Scientist: What does this nanobody look like against its target, structural protein P5? The target sequence is MKSRGLRNNNPLNIRHSGEKFQGEIKGKDKSFKTFSSLPYGYRASFVILGTYLSHGLNTVEKIITHWAPSTENDTESYIAHVERWSGVPRNKELTARDGSEYILIVAAMSFVENGQNADISAVQAGLNLQTKIKIQ

The starting design is EVQLLESGGGEVQPGGSLRLSCAASGFTDIIIASSWYRQAPGKQREWVSEILSNGILNYAESVKGRFTISRDNAKNTLYLQMSSLRAEDTAVYYCAKFTPSDSGIHKTHWGQGTLVTVKP

Colleague: The structures and binding effects here are all computed, not measured. Numbering runs sequentially along each chain, without an antibody scheme.

The binder's Ile32 and Leu52 rest against target Phe111, and its Glu50 forms a salt bridge with target Arg84. In CDR3, Phe98 sits among target Ser77, Tyr78, His81 and Val112, while the loop's backbone hydrogen-bonds to target Arg4, Arg15, Asn73 and Asp74.

Scientist: I'm tempted to drop the variant with arginine in place of Ile56 and aspartate in place of Ser103. Would I miss a better binder?

Colleague: Yes, keep both edits; predicted binding improves. Asp103 in CDR3 retains the backbone hydrogen bond to target Arg15, adding a salt bridge to it and a hydrogen bond to target Ser31. Position 56 in CDR2 makes no steady contact either way, so charge pairing is the likelier explanation, though it isn't isolated.

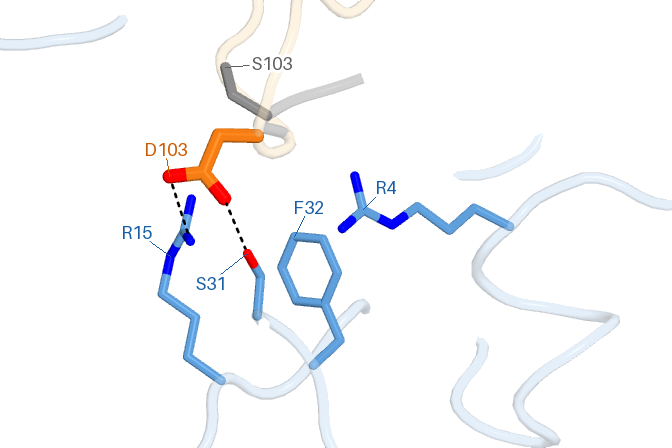
Aspartate in place of Ser103, with the old side chain gray, the new one orange, and target residues including Arg15 and Ser31 blue. Here and below, any dashes link polar atoms that lie close in one sampled model; some don't hold up in repeat predictions, and the text doesn't count them.

Scientist: Does the variant with valine in place of Ile32 bind less well than the best design so far?

Colleague: No, it's predicted to bind better, and valine stays. This CDR1 residue still touches target Phe111 and Val112 and now meets Trp85. The binder's Pro100 and His106 also gain contacts with target Glu113, so the smaller side chain may let the surfaces settle together.

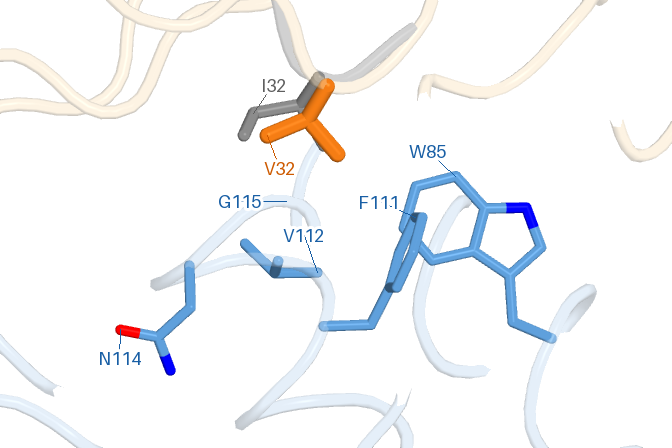
Valine in place of Ile32, beside target Trp85, Phe111 and Val112.

Scientist: What do serine in place of Asn54 and threonine in place of Ile105 do to binding?

Colleague: They strengthen predicted binding, and both carry forward. Ser54 in CDR2 stays against target Phe111 but loses the hydrogen bond to Asn117. Thr105 in CDR3 rests on target Glu72, which isoleucine only grazes. A small polar residue may suit that acidic loop.

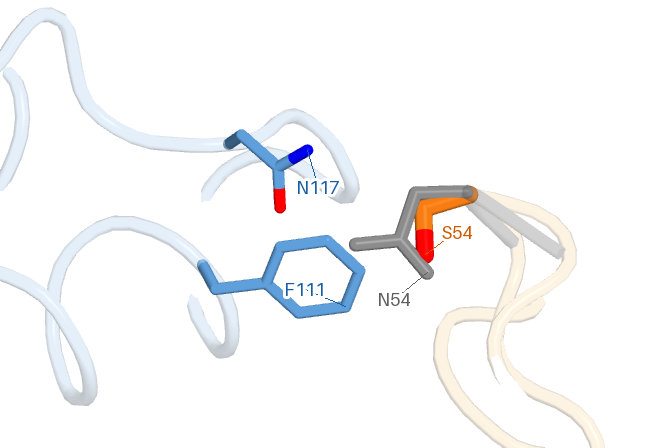
Serine in place of Asn54, with target Phe111 and Asn117.

Scientist: Is complex formation favoured or disfavoured by arginine in place of Gly104 and phenylalanine in place of His106?

Colleague: Strongly disfavoured in the model, so we discard this variant. Where glycine makes little contact, Arg104 reaches target Asn13, Phe32, Trp67 and Glu113, though near the positive Arg15. Phe106 keeps the backbone bonds but loses histidine's side-chain hydrogen bonds to target Asn73 and Glu113. Either edit could be responsible.

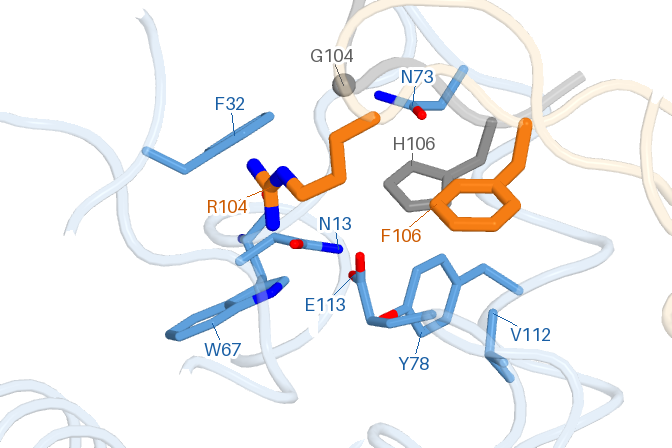
Arginine in place of Gly104 and phenylalanine in place of His106, among target Trp67, Asn73 and Glu113.

Scientist: Will the target be bound less tightly with aspartate in place of Ser53 and isoleucine in place of Thr105?

Colleague: Yes, far less tightly, by prediction, so neither stays. Asp53 loses serine's hydrogen bond to the backbone of target Gly115, perhaps because a carboxylate cannot donate one. Ile105 still touches target Glu72, but may share the blame.

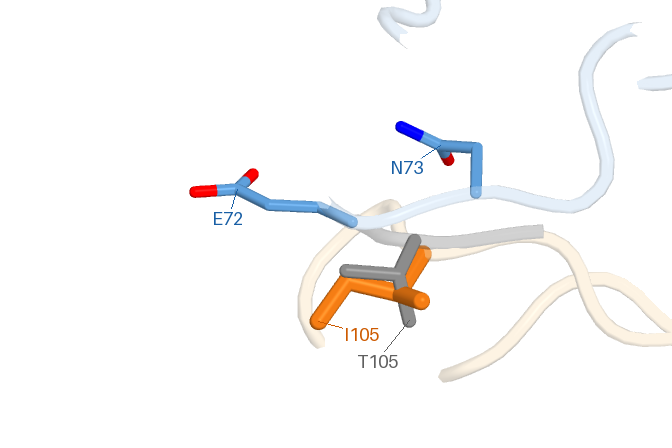
Isoleucine in place of Thr105, near target Glu72 and Asn73.

Scientist: With proline in place of Leu52, how well does the nanobody bind?

Colleague: Probably less well, the model says, so leucine remains. Both touch target Trp85 and Phe111, and the contacts don't explain the decline. Proline may strain the CDR2 backbone.

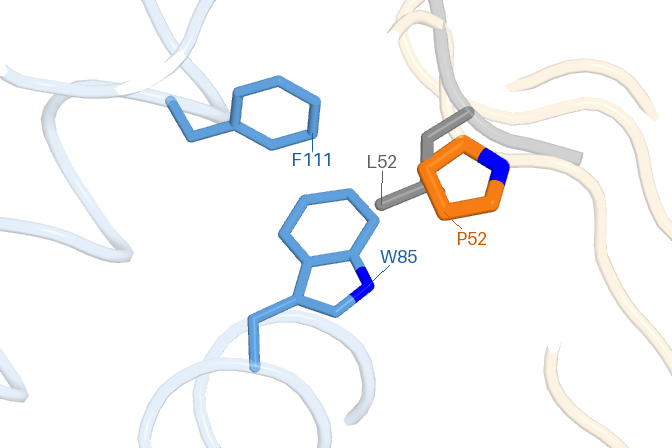
Proline in place of Leu52, beside target Trp85 and Phe111.

Scientist: Would I miss a better binder by dropping isoleucine in place of Glu50 with serine in place of Phe98?

Colleague: No, drop it; predicted binding falls sharply. The edits remove the charge that pairs with target Arg84 and the ring lying against target Tyr78 and His81. The variant can't be placed reliably, so its contacts are unknown.

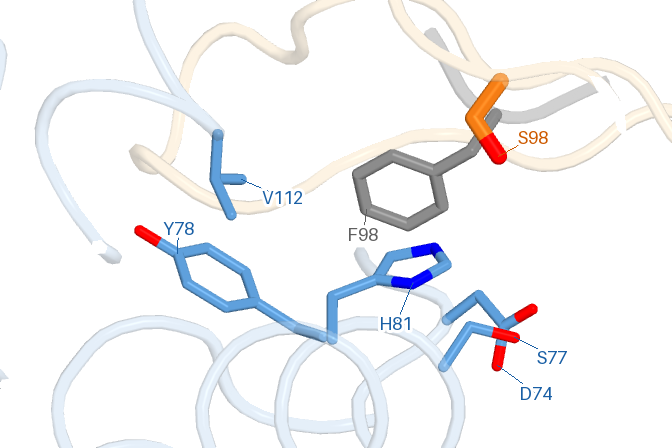
Serine in place of Phe98, overlaid on the earlier design's pose, with target Ser77, Tyr78 and His81.

Scientist: Does the variant with asparagine in place of Thr105 and glutamine in place of His106 bind less well?

Colleague: Yes, much less well in the prediction, and we leave it behind. Asn105 trades target Glu72 for Ala68 and Pro69. Gln106 meets target His81 and Val112, giving up the bonds to Asn73, Asp74 and Glu113. This stretch of CDR3 seems to slip from its mooring.

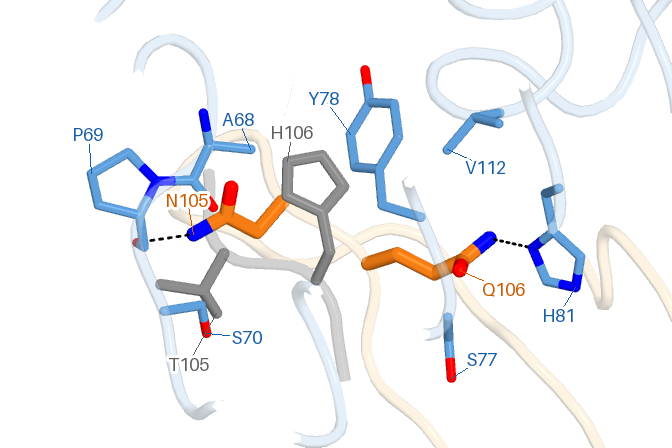
Asparagine in place of Thr105 and glutamine in place of His106, with target Ala68, Pro69, His81 and Val112.

Scientist: What happens to binding with valine in place of Pro100 and arginine in place of Gly104?

Colleague: It's predicted to strengthen, and both edits join the best design so far. Val100 only brushes target Glu113, which proline rests against. Arg104 fills space glycine leaves empty, lying along target Phe32 and Glu113 and hydrogen-bonding to the backbones of Asn13 and Trp67. That may outweigh repulsion from target Arg15. It also casts suspicion on phenylalanine at 106 in the earlier arginine variant.

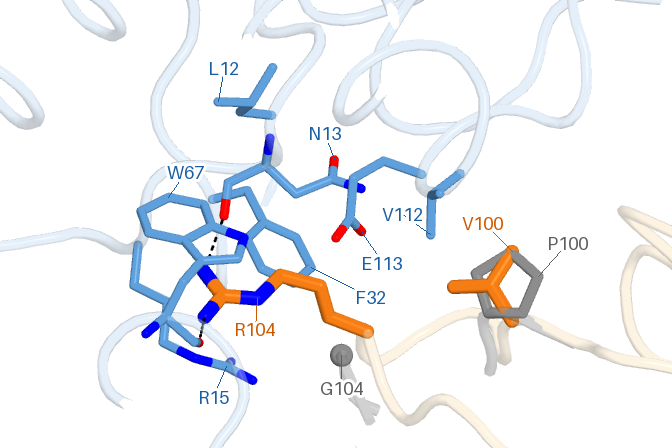
Valine in place of Pro100 and arginine in place of Gly104, with target Asn13, Phe32, Trp67 and Glu113.

Scientist: Does phenylalanine in place of Arg104 favour or disfavour the complex?

Colleague: It disfavours the modelled complex, so arginine stays. The ring touches target Arg4, Asn13 and Phe32 but cannot make arginine's hydrogen bonds, and the binder's Asp103 loses its backbone bond to target Arg15. Bulk alone appears insufficient.

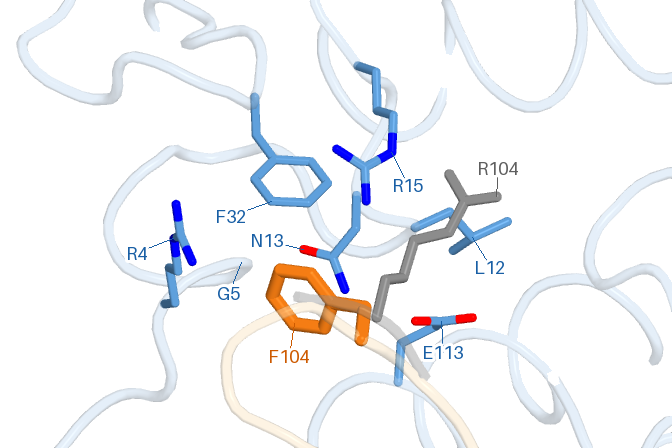
Phenylalanine in place of Arg104, near target Arg4, Asn13 and Phe32.

Scientist: Will the target be held less tightly with tryptophan in place of Leu52 and arginine in place of Phe98?

Colleague: Yes, the computed grip is far weaker, so neither is kept. Trp52 adds contact with target His81, while Arg98 hydrogen-bonds to target Ser77 and His81 but leaves Val112. The binder's Val32, Ala33 and Glu50 each lose an interaction with target Trp85. Crowding, or charge in a largely hydrophobic patch, could explain it.

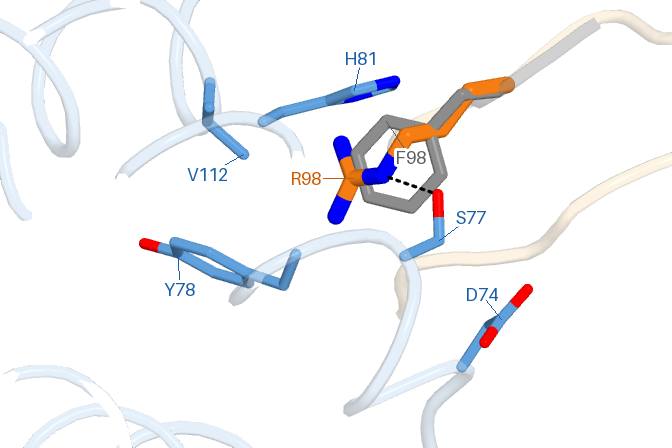
Arginine in place of Phe98, among target Ser77, Tyr78 and His81.

Scientist: How well does it bind with phenylalanine in place of Val32 and histidine in place of Arg104?

Colleague: Binding is expected to be much poorer, so we pass on both. Phe32 swaps target Trp85 for His81, and the binder's Ala33 and Glu50 lose that tryptophan too. His104 hydrogen-bonds to target Glu113 but lacks the bonds to Asn13 and Trp67. Both losses may matter.

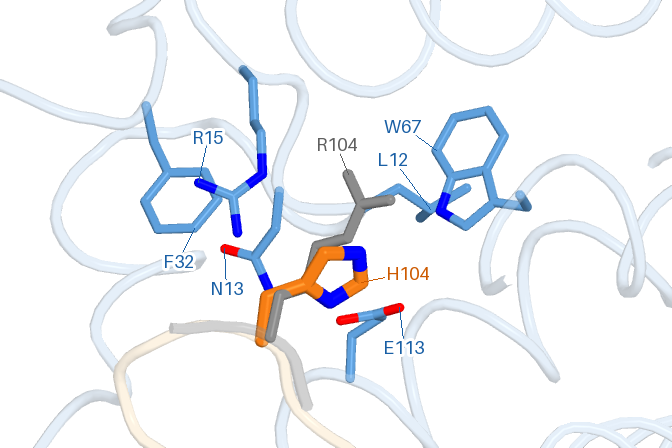
Histidine in place of Arg104, with target Asn13, Phe32 and Glu113.

Scientist: Suppose I drop tryptophan in place of Phe98 with tyrosine in place of Asp102. Am I missing a better binder?

Colleague: No, drop it; modelled binding declines steeply. Tyr102 keeps the backbone bond to target Arg4 but forfeits the salt bridge. Trp98 touches the same residues as phenylalanine, though its larger ring may fit poorly. Their effects can't be separated.

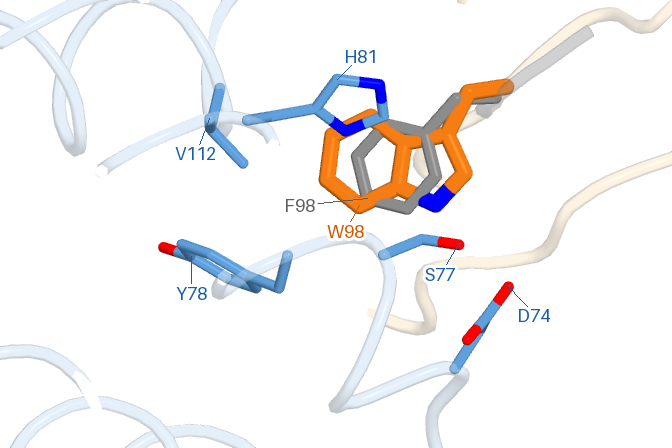
Tryptophan in place of Phe98, among target Tyr78, His81 and Val112.

Scientist: With aspartate in place of Ser54 and proline in place of Val100, does it bind less well than the best design so far?

Colleague: Yes, less well by prediction, so neither carries forward. Asp54 keeps target Phe111 and adds a hydrogen bond to Asn117, while Pro100, like valine, only skims the target. The binder's Ile30 loses target Asn114, but the contacts offer no clear explanation.

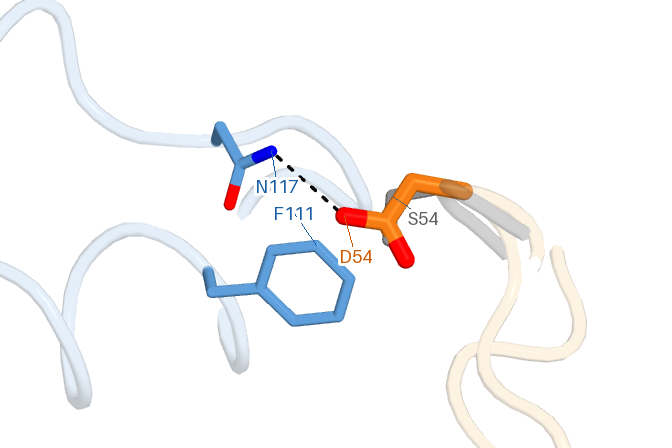
Aspartate in place of Ser54, beside target Phe111 and Asn117.

Scientist: What do aspartate in place of Glu50 and tyrosine in place of Val100 do?

Colleague: They greatly weaken predicted binding and are set aside. Asp50 seems too short to keep the salt bridge to target Arg84 or the hydrogen bond to Trp85. Tyr100 settles against target Glu113 and Asn114, but may displace its neighbours: the binder's His106 loses its bond to the former, and Ile30 its contact with the latter.

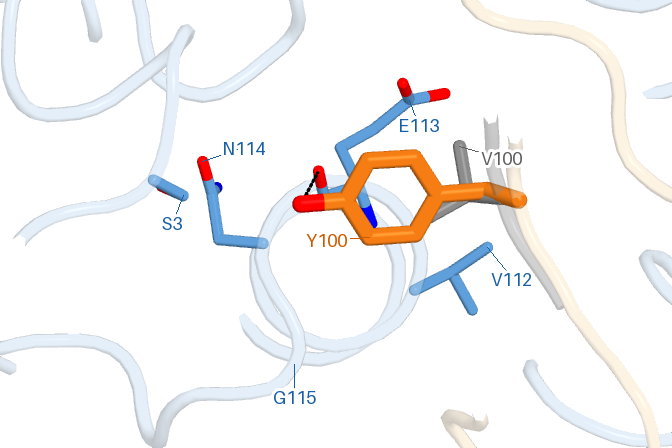
Tyrosine in place of Val100, near target Glu113 and Asn114.

Scientist: Is the complex favoured or disfavoured by leucine in place of Ile30 and asparagine in place of Asp102?

Colleague: Neither; predicted binding is about the same, so the design stays unchanged. Leu30 in CDR1 still touches target Asn114. Asn102 loses the salt bridge to target Arg4 but lies against it and keeps the backbone bond, suggesting that this charge is dispensable.

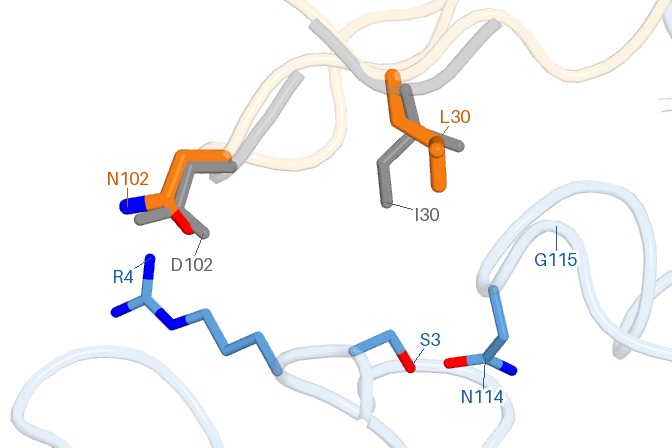
Leucine in place of Ile30 and asparagine in place of Asp102, with target Arg4 and Asn114.

Scientist: Which design comes out best overall?

Colleague: The one carrying Val32, Ser54, Arg56, Val100, Asp103, Arg104 and Thr105, predicted to bind far better than the start, with a confidently modelled interface: EVQLLESGGGEVQPGGSLRLSCAASGFTDIIVASSWYRQAPGKQREWVSEILSSGRLNYAESVKGRFTISRDNAKNTLYLQMSSLRAEDTAVYYCAKFTVSDDRTHKTHWGQGTLVTVKP

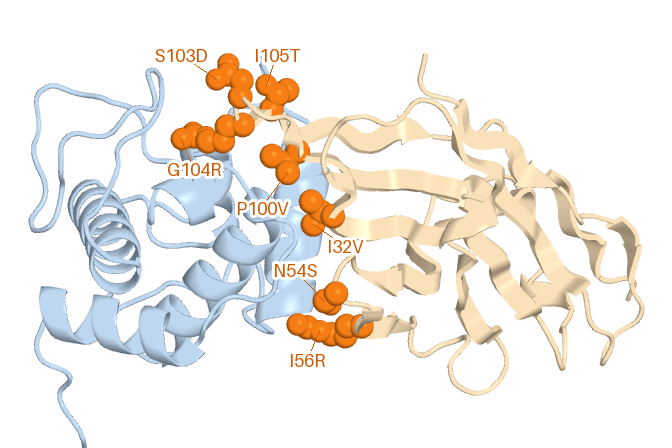
The final complex, with the target pale blue, the binder pale orange and side chains that differ from the start as orange spheres.

Scientist: So what does this target want from a binder?

Colleague: The predictions favour closely sized hydrophobic residues, the binder's Val32, Leu52 and Phe98, across target Tyr78, His81, Trp85, Phe111 and Val112. Beside them, they favour Glu50 reaching target Arg84, Ser53 bonding to target Gly115, and a small serine at 54.

In CDR3, they favour Arg104 donating hydrogen bonds to the target backbone, and His106 tying into target Asn73, Asp74 and Glu113. Binder positions 102 and 103 hold target Arg4 and Arg15 through their backbones; Asp103's early salt bridge is absent from the final model.

They argue against proline at binder position 52 and phenylalanine at 104. Larger rings at 32, 52 or 100, and replacements for Glu50, Ser53, Phe98 or His106, also look risky, although that evidence comes from paired edits.